# Reworking a nanobody against an antibiotic biosynthesis monooxygenase, one residue at a time

The target is an antibiotic biosynthesis monooxygenase from an Anaerolineales bacterium; the sequence used may be only one domain of it. The binder is a nanobody of 126 residues. Residues are numbered sequentially along each chain as shown, not by an antibody scheme.

Target sequence: MKNKHGGNVSATTIKRIGTMTAQPDKGDELAAFAREIIMPALQMAEGCLSCELLRSQSDPNTIMIIEHWTSEAHHQASVKHIRPEDIQRVMGLLAGAPAGDYYHSLTLFQADHAE

Starting nanobody: QVQLVESGGGLVQAGDSLRLSCAASGRTSGIWADGWFRQALGKEREFVAVILNVFDYTYYTDSVKGRFTISRDNAKNTVYLQMNSLKPEDTAVYYCARLVPIKDPYVYDPSDYDYWGQGTQVTVSS

Predicted complex (target, then binder):
Amino acid sequence: MKNKHGGNVSATTIKRIGTMTAQPDKGDELAAFAREIIMPALQMAEGCLSCELLRSQSDPNTIMIIEHWTSEAHHQASVKHIRPEDIQRVMGLLAGAPAGDYYHSLTLFQADHAE
Amino acid sequence: QVQLVESGGGLVQAGDSLRLSCAASGRTSGIWADGWFRQALGKEREFVAVILNVFDYTYYTDSVKGRFTISRDNAKNTVYLQMNSLKPEDTAVYYCARLVPIKDPYVYDPSDYDYWGQGTQVTVSS
């Protein structure tokens, strides 16, 4: 299998989906942290293809980040763009350990444009 | 209830490598961090390395940076410490530890960790 000049491996990208839940009454602060610290860090990270920050409708203390990366290694390296003091701050907002996993895309459907 | 069991210690020569393992059993949710600490004879227990459950962020004490690597296998509930280019000053009992509580943790401080293994001896001779 070739992974240069249009090889199949270069088309294999990865999704990362992570979830964080804030302590009671800290949901707005967690959402702000994600918007102001996490998203810019991901945006400047090598290999970040797209990223979406979501807030749960049924539990406003929970956020989800859907990320699309060139590789697993690029996602893992992206943490260098978050300062240690910011890591420590978010740990003080969370109700529990974050959850996350990597996903290989099986199918993607996009509807025709709406106008 | 969490139980931590270290393995992989031993007697080696300076420049050698060792890989320590920390097998965890019991609670698998709410874990904030897994760390390695060490205690040399006559000294206080000191921070070596930690991996956070927040972005898998890792920290190392300066004396091991570039030589030691902490990693985690969540499927096996196991944390590793790969120790390369070992020096006599790395001789110590190595402990794994797990941080679980919901609080403002200071991940370098042994007093913040909730669970500890019984330790594995690493001896590096010149």

Nothing here is measured: the structures are computed, and each change's effect is inferred from how a structure prediction model rates the interface. Whether any of these nanobodies really binds is unknown.

In the starting model, the nanobody sits on a largely greasy patch of the target, made of helix residues around Ile87 and Met91 and the loop from Leu94 to Pro98. CDR2 supplies most of the contact. Its Phe55 lies against target Ile38, Val79, Ile82 and Ile87, Tyr57 covers Val79, Pro84 and Ile87, Tyr59 meets Pro84, and Val54 meets Pro98. Asn53 hydrogen-bonds to the backbone of Pro98. From CDR1, Trp32 rests on Met91, Leu94 and Gly96.

Each mutant below carries one change to the working design, meaning the best version so far.

## Y106W, in CDR3

Tyr106 of the binder only grazes target Gln88. The change swaps one large aromatic residue for a larger one.

It is expected to make little difference, and the working design stays as it is. Trp106 still only grazes Gln88, though neighboring Pro105 now touches that residue too. With so little contact before or after, a small effect is plausible.

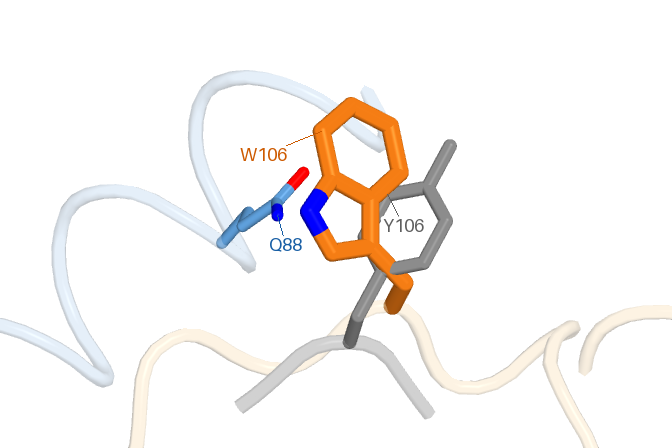
Close-up of Y106W, with the old side chain in gray, the new one in orange and target residue Gln88 in blue. In every panel, a dashed line is a polar contact in that particular model; the text counts only contacts that most of the models share.

## Y57F, in CDR2

Tyr57 lies against target Val79, Pro84 and Ile87. Phenylalanine keeps the ring and drops the hydroxyl.

This mutant is expected to hurt badly, so Tyr57 stays. The model no longer places the binder with confidence, leaving no new contacts to read. The hydroxyl is all that is lost, so it probably matters, but the listed contacts don't show how.

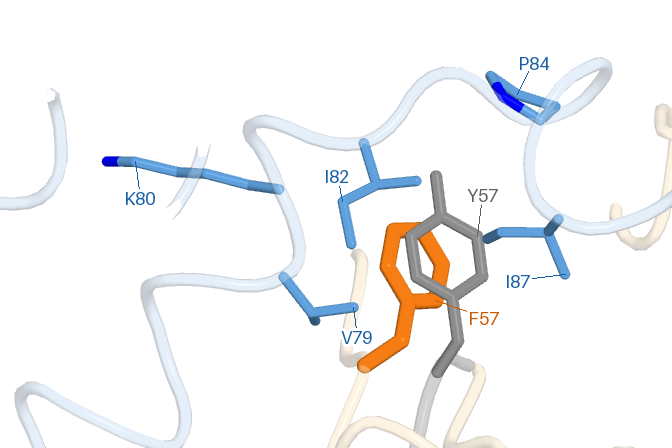
Close-up of Y57F with target residues Val79, Lys80, Ile82, Pro84 and Ile87.

## F55S, in CDR2

Phe55 reaches into the greasy patch, touching target Ile38, Val79, Ile82 and Ile87. Serine is small and polar.

The change is expected to hurt badly and is dropped. No trustworthy placement comes back from the model. Serine likely offers too little greasy surface to replace the ring.

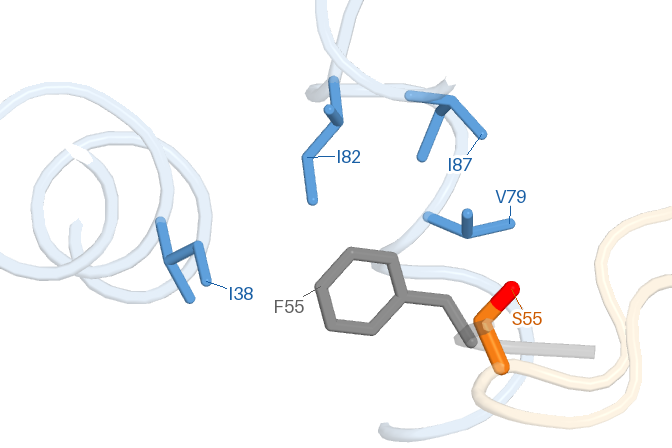
Close-up of F55S, the mutant laid onto the earlier design's pose, with target residues Ile38, Val79, Ile82 and Ile87.

## I31Y, in CDR1

Ile31 makes only slight contact with target Ala97. Tyrosine puts a larger, aromatic side chain there.

This one is expected to help greatly, and Tyr31 is carried forward in the working design. Tyr31 now rests on target Met91, Gly96 and Ala97, probably because it reaches surface the isoleucine doesn't. The whole pose shifts as well: Val54 gains Ile87 and Met91, Phe55 gains Val90, and Trp32 gives up Met91, Leu94 and Gly96.

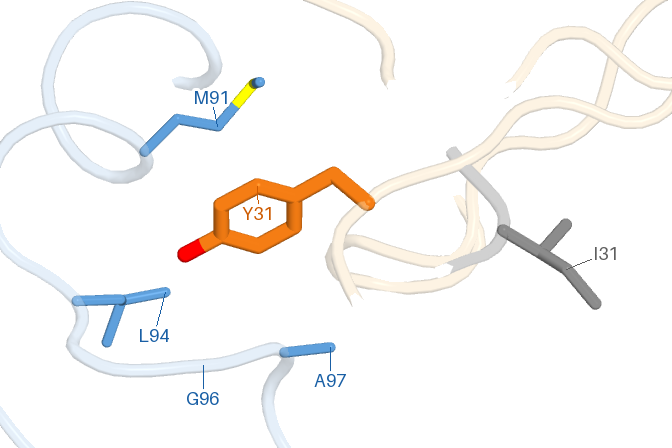
Close-up of I31Y, the old binder laid onto the new pose, with target residues Met91, Leu94, Gly96 and Ala97.

## G30N, in CDR1

Gly30, next to the new tyrosine, barely meets target Ala97. Asparagine adds a polar side chain.

The mutant is expected to hurt, though not as severely as some, and Gly30 stays. Asn30 does gain contacts, resting on Gly96 and Ala97 and hydrogen-bonding to the backbone of Ala97. But Tyr31 loses all three of its target contacts, while Trp32 returns to Met91, Leu94 and Gly96. The added side chain seems to take the space that Tyr31 was using.

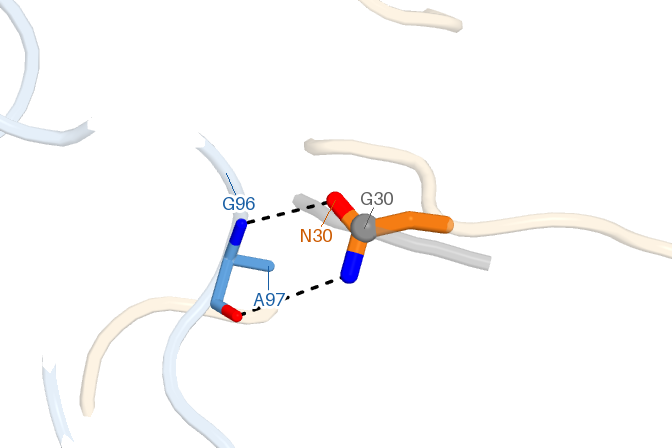
Close-up of G30N, the old binder laid onto the new pose, with target residues Gly96 and Ala97.

## N53Y, in CDR2

In the working design, Asn53 lightly touches target Ala97 and Pro98. Tyrosine is much bulkier.

The change is expected to hurt badly, and Asn53 is kept. The predicted placement loses its certainty, so no contacts can be given for Tyr53. Excess size beside the loop is a reasonable suspicion, no more than that.

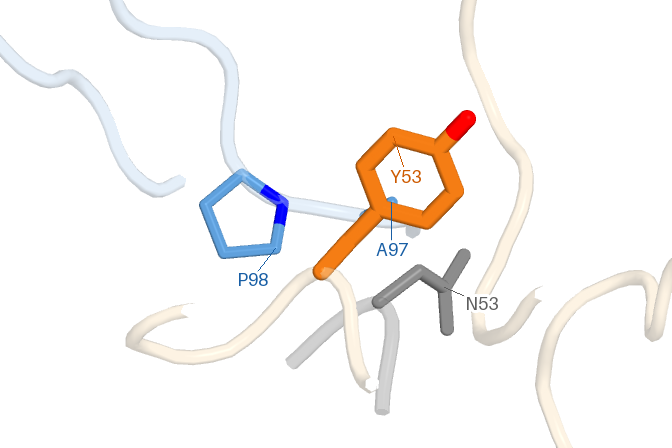
Close-up of N53Y with target residues Ala97 and Pro98.

## K103F, in CDR3

Lys103 has only a light touch on target Met91. Phenylalanine trades its positive charge for a greasy ring.

Expected to hurt badly, this mutant is set aside. The model cannot settle on a pose. The contacts don't explain the size of the drop, since the lysine does so little at the interface.

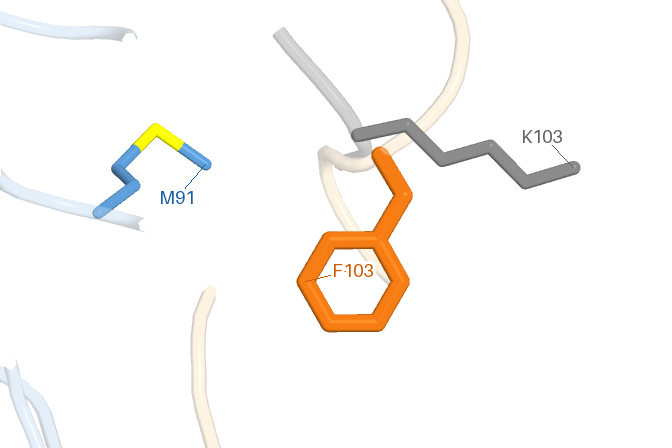
Close-up of K103F, the mutant laid onto the earlier design's pose, with target residue Met91.

## Y31V, in CDR1

Tyr31 contacts target Met91, Gly96 and Ala97. Valine is greasy too, but much shorter.

The change is expected to hurt badly, and Tyr31 remains. Val31 just brushes Ala97, likely because it is too short to reach further. The pose shifts: Trp32 regains Met91, Leu94 and Gly96, while Val54 loses Ile87 and Phe55 loses Val90 and Pro98.

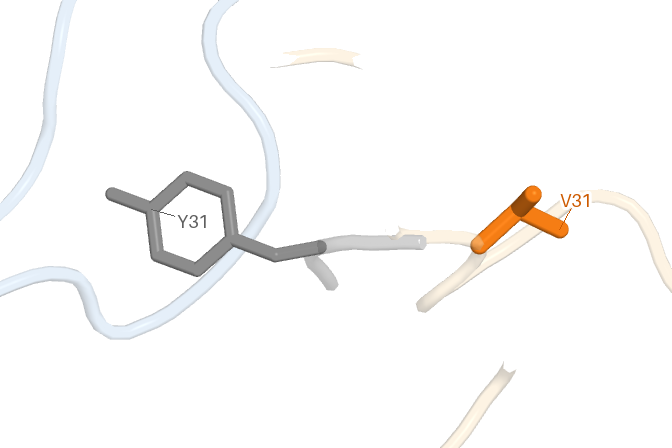
Close-up of Y31V, the old binder laid onto the new pose, with no target residue close enough to be drawn.

## L52F, in CDR2

Leu52 slightly touches target Ile87. Phenylalanine is also greasy, but larger and flat.

This is expected to hurt badly, so the working design keeps Leu52. No confident arrangement emerges for Phe52. Its extra bulk may not fit, although the contacts alone can't confirm it.

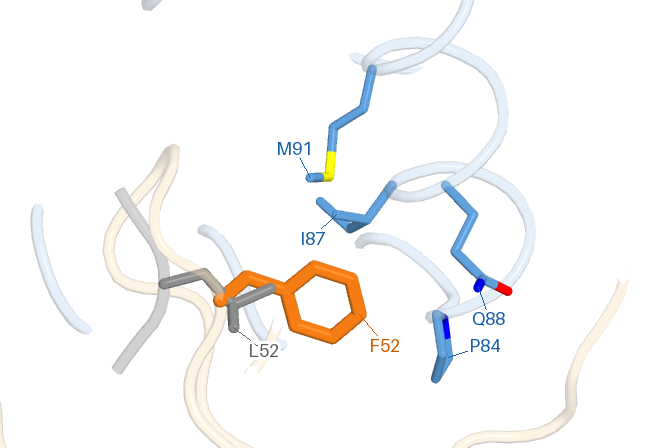
Close-up of L52F with target residues Pro84, Ile87, Gln88 and Met91.

## G30M, in CDR1

Gly30 is still only skimming target Ala97. Methionine brings a long, flexible, greasy side chain.

The mutant is expected to hurt badly and goes no further. Met30 lies on Gly96, but the pose shifts and Tyr31 loses Met91, Gly96 and Ala97. Contacts gained by Trp32 with Met91, Asn53 with Ala97 and Phe55 with Val79 don't make up for it. As with asparagine here, a side chain at position 30 appears to crowd out Tyr31.

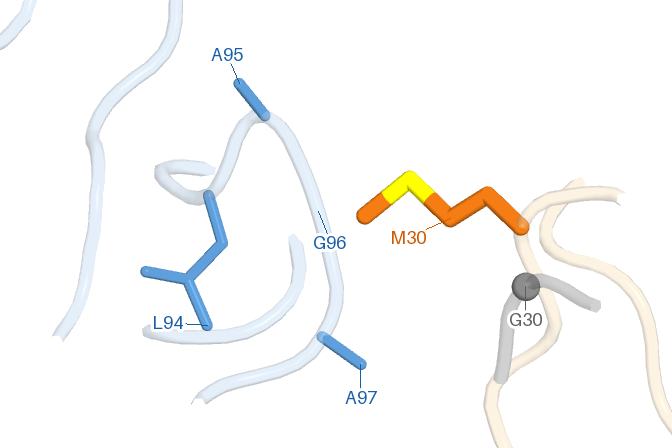
Close-up of G30M with target residues Leu94, Ala95, Gly96 and Ala97.

## Y106H, in CDR3

In the current pose, Tyr106 lies against target Pro84. Histidine is still aromatic, but smaller and more polar.

It is expected to hurt badly, and Tyr106 stays. The model offers no reliable position for His106. A smaller, more polar ring is probably a poorer partner for the proline.

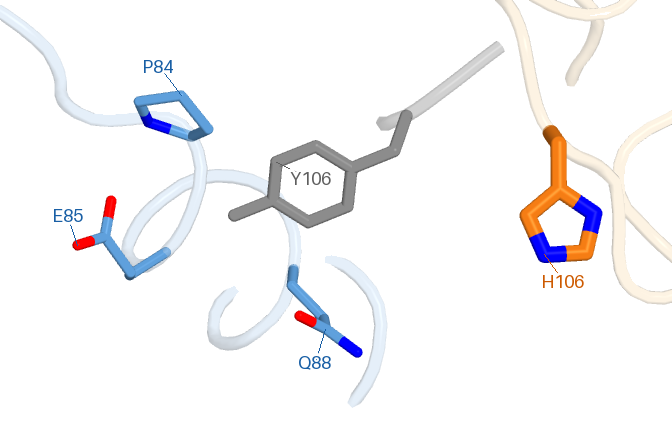
Close-up of Y106H, the mutant laid onto the earlier design's pose, with target residues Pro84, Glu85 and Gln88.

## P105M, in CDR3

Pro105 touches target Pro84, Ile87 and Gln88. Methionine is greasy as well, but far more flexible.

The change is expected to hurt badly and is not kept. Confidence in the pose disappears. Proline's rigidity may help hold the loop in shape, since methionine lacks that rather than greasiness.

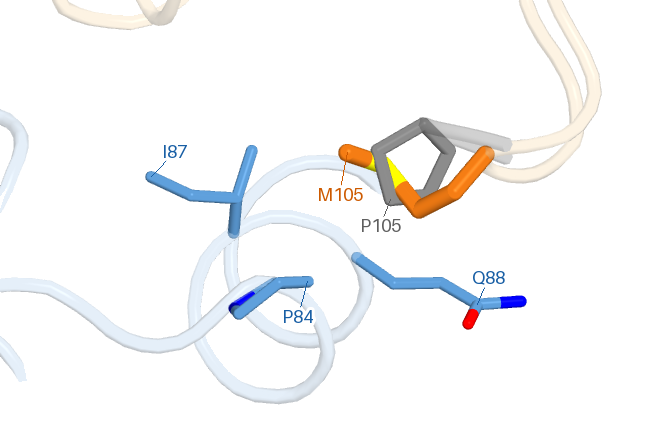
Close-up of P105M with target residues Pro84, Ile87 and Gln88.

## Y57M, in CDR2

Tyr57 still covers target Val79, Pro84 and Ile87. Methionine replaces its ring and hydroxyl with a flexible chain.

This mutant, too, is expected to hurt badly; Tyr57 remains in place. The model gives no dependable pose. Greasiness alone seems insufficient here, which agrees with the phenylalanine result.

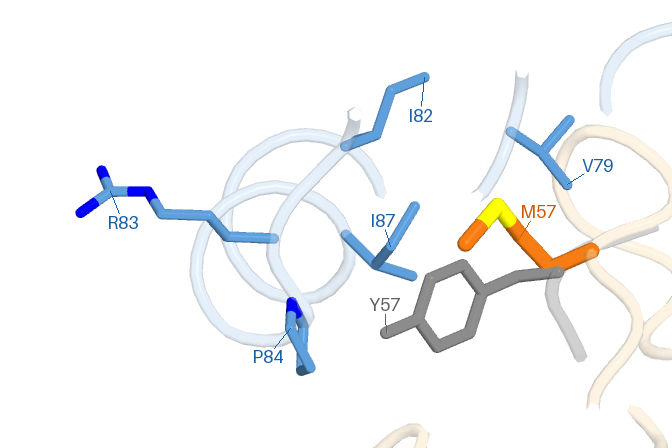
Close-up of Y57M with target residues Val79, Ile82, Arg83, Pro84 and Ile87.

## F55W, in CDR2

Phe55 now contacts target Met20, Ile38, Ile87, Val90 and Pro98. Tryptophan is aromatic and bulkier.

The change is expected to hurt badly, and Phe55 is retained. Where Trp55 would sit is left unresolved. With so many neighbors around the phenylalanine, the larger ring system is probably too big.

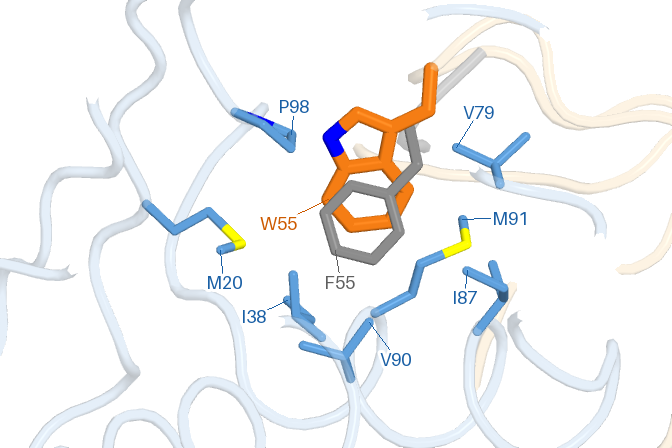
Close-up of F55W with target residues Met20, Ile38, Val79, Ile87, Val90, Met91 and Pro98.

## Y106G, in CDR3

Tyr106 rests on target Pro84. Glycine removes the side chain altogether.

It is expected to hurt badly, leaving the working design unchanged. The pose is no longer predicted with confidence. Losing the ring that covers Pro84 is the likely cause, though glycine also makes the loop more flexible.

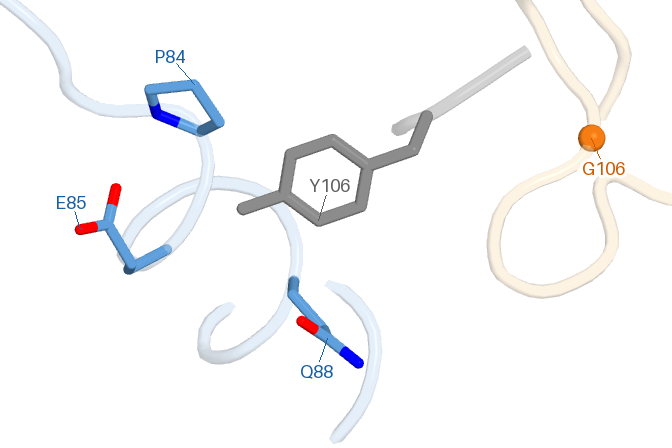
Close-up of Y106G, the mutant laid onto the earlier design's pose, with target residues Pro84, Glu85 and Gln88.

## V54I, in CDR2

Val54 touches target Ile87 and Met91. Isoleucine is slightly larger and equally greasy.

The effect is expected to be negligible, and Val54 stays. Ile54 keeps Met91 and exchanges Ile87 for Pro98. One greasy contact replaces another, which fits the flat result.

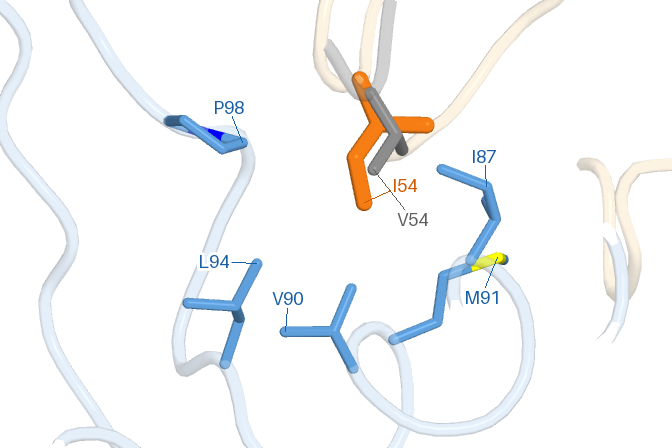
Close-up of V54I with target residues Ile87, Val90, Met91, Leu94 and Pro98.

## Y31L, in CDR1

Tyr31 contacts target Met91, Gly96 and Ala97. Leucine gives up the ring and hydroxyl for a compact, greasy side chain.

The mutant is expected to help, and Leu31 enters the working design. It keeps Met91 and Ala97 but lets go of Gly96. Elsewhere, Phe55 gains Ile82 and Val54 loses Ile87. Leucine probably suits the greasy Met91 well; it branches further from the backbone than valine or isoleucine, which may explain why they do less here.

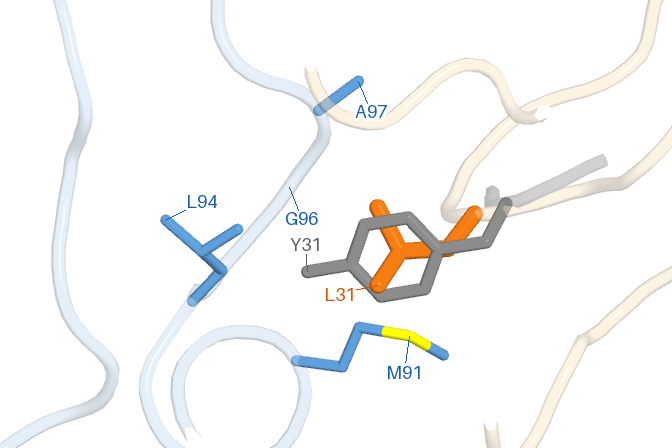
Close-up of Y31L with target residues Met91, Leu94, Gly96 and Ala97.

## Y106D, in CDR3

Tyr106 again lies against target Pro84. Aspartate is small and negatively charged.

The change is expected to hurt badly and is rejected. Asp106 makes no steady contact with the target. Asp104 loses Gln88 and Pro105 loses Ile87, while Leu31 gains Leu94 and Gly96 and Leu52 gains Met91. A small, charged side chain is likely a poor substitute for a ring against proline.

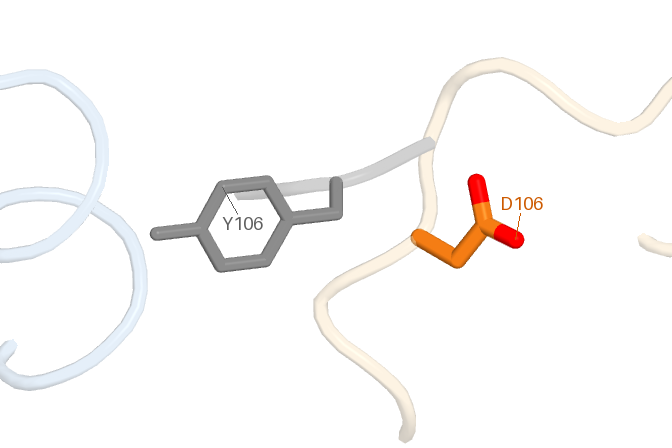
Close-up of Y106D, the old binder laid onto the new pose, with no target residue close enough to be drawn.

## The final design

The best design overall is the one with Leu31. It differs from the start only there, by I31L, and is expected to bind far better.

Final nanobody: QVQLVESGGGLVQAGDSLRLSCAASGRTSGLWADGWFRQALGKEREFVAVILNVFDYTYYTDSVKGRFTISRDNAKNTVYLQMNSLKPEDTAVYYCARLVPIKDPYVYDPSDYDYWGQGTQVTVSS

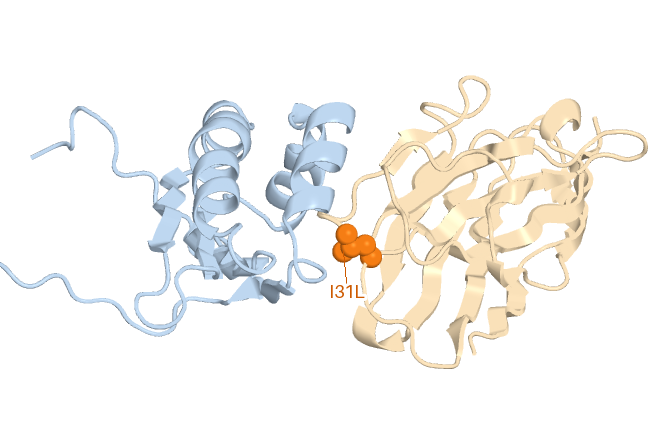
The whole final complex, with the target in pale blue, the binder in pale orange and the side chain that differs from the start as orange spheres.

## What this target wants from a binder

The predictions favor a greasy CDR1 and CDR2 surface over target Ile87 and Met91, flanked by a CDR3 loop along Pro84, Ile87 and Gln88.

Position 31 has the clearest lesson. It needs a side chain that reaches Met91 and Ala97: leucine is favored over tyrosine, and tyrosine over isoleucine and valine. Position 30 is best left as glycine. Both side chains tried there cost Tyr31 its contacts, although neither was tested beside Leu31.

In CDR2, position 55 wants phenylalanine, since serine and tryptophan both fail in the predictions. Position 57 wants the complete tyrosine, ring and hydroxyl. Position 54 accepts valine or isoleucine. The models advise against a larger aromatic at 52 or 53, though only one was tried at each.

In CDR3, keep Pro105 and a large aromatic at 106. Histidine, glycine and aspartate are all predicted to be poor at 106; tryptophan looked neutral, but only in the starting pose, where that residue hardly touched the target. Lys103 is also best kept, for reasons the contacts don't reveal.

The broader caution is to count what a change displaces. Asn30 gained a hydrogen bond and was still expected to hurt, because its neighbor lost its place.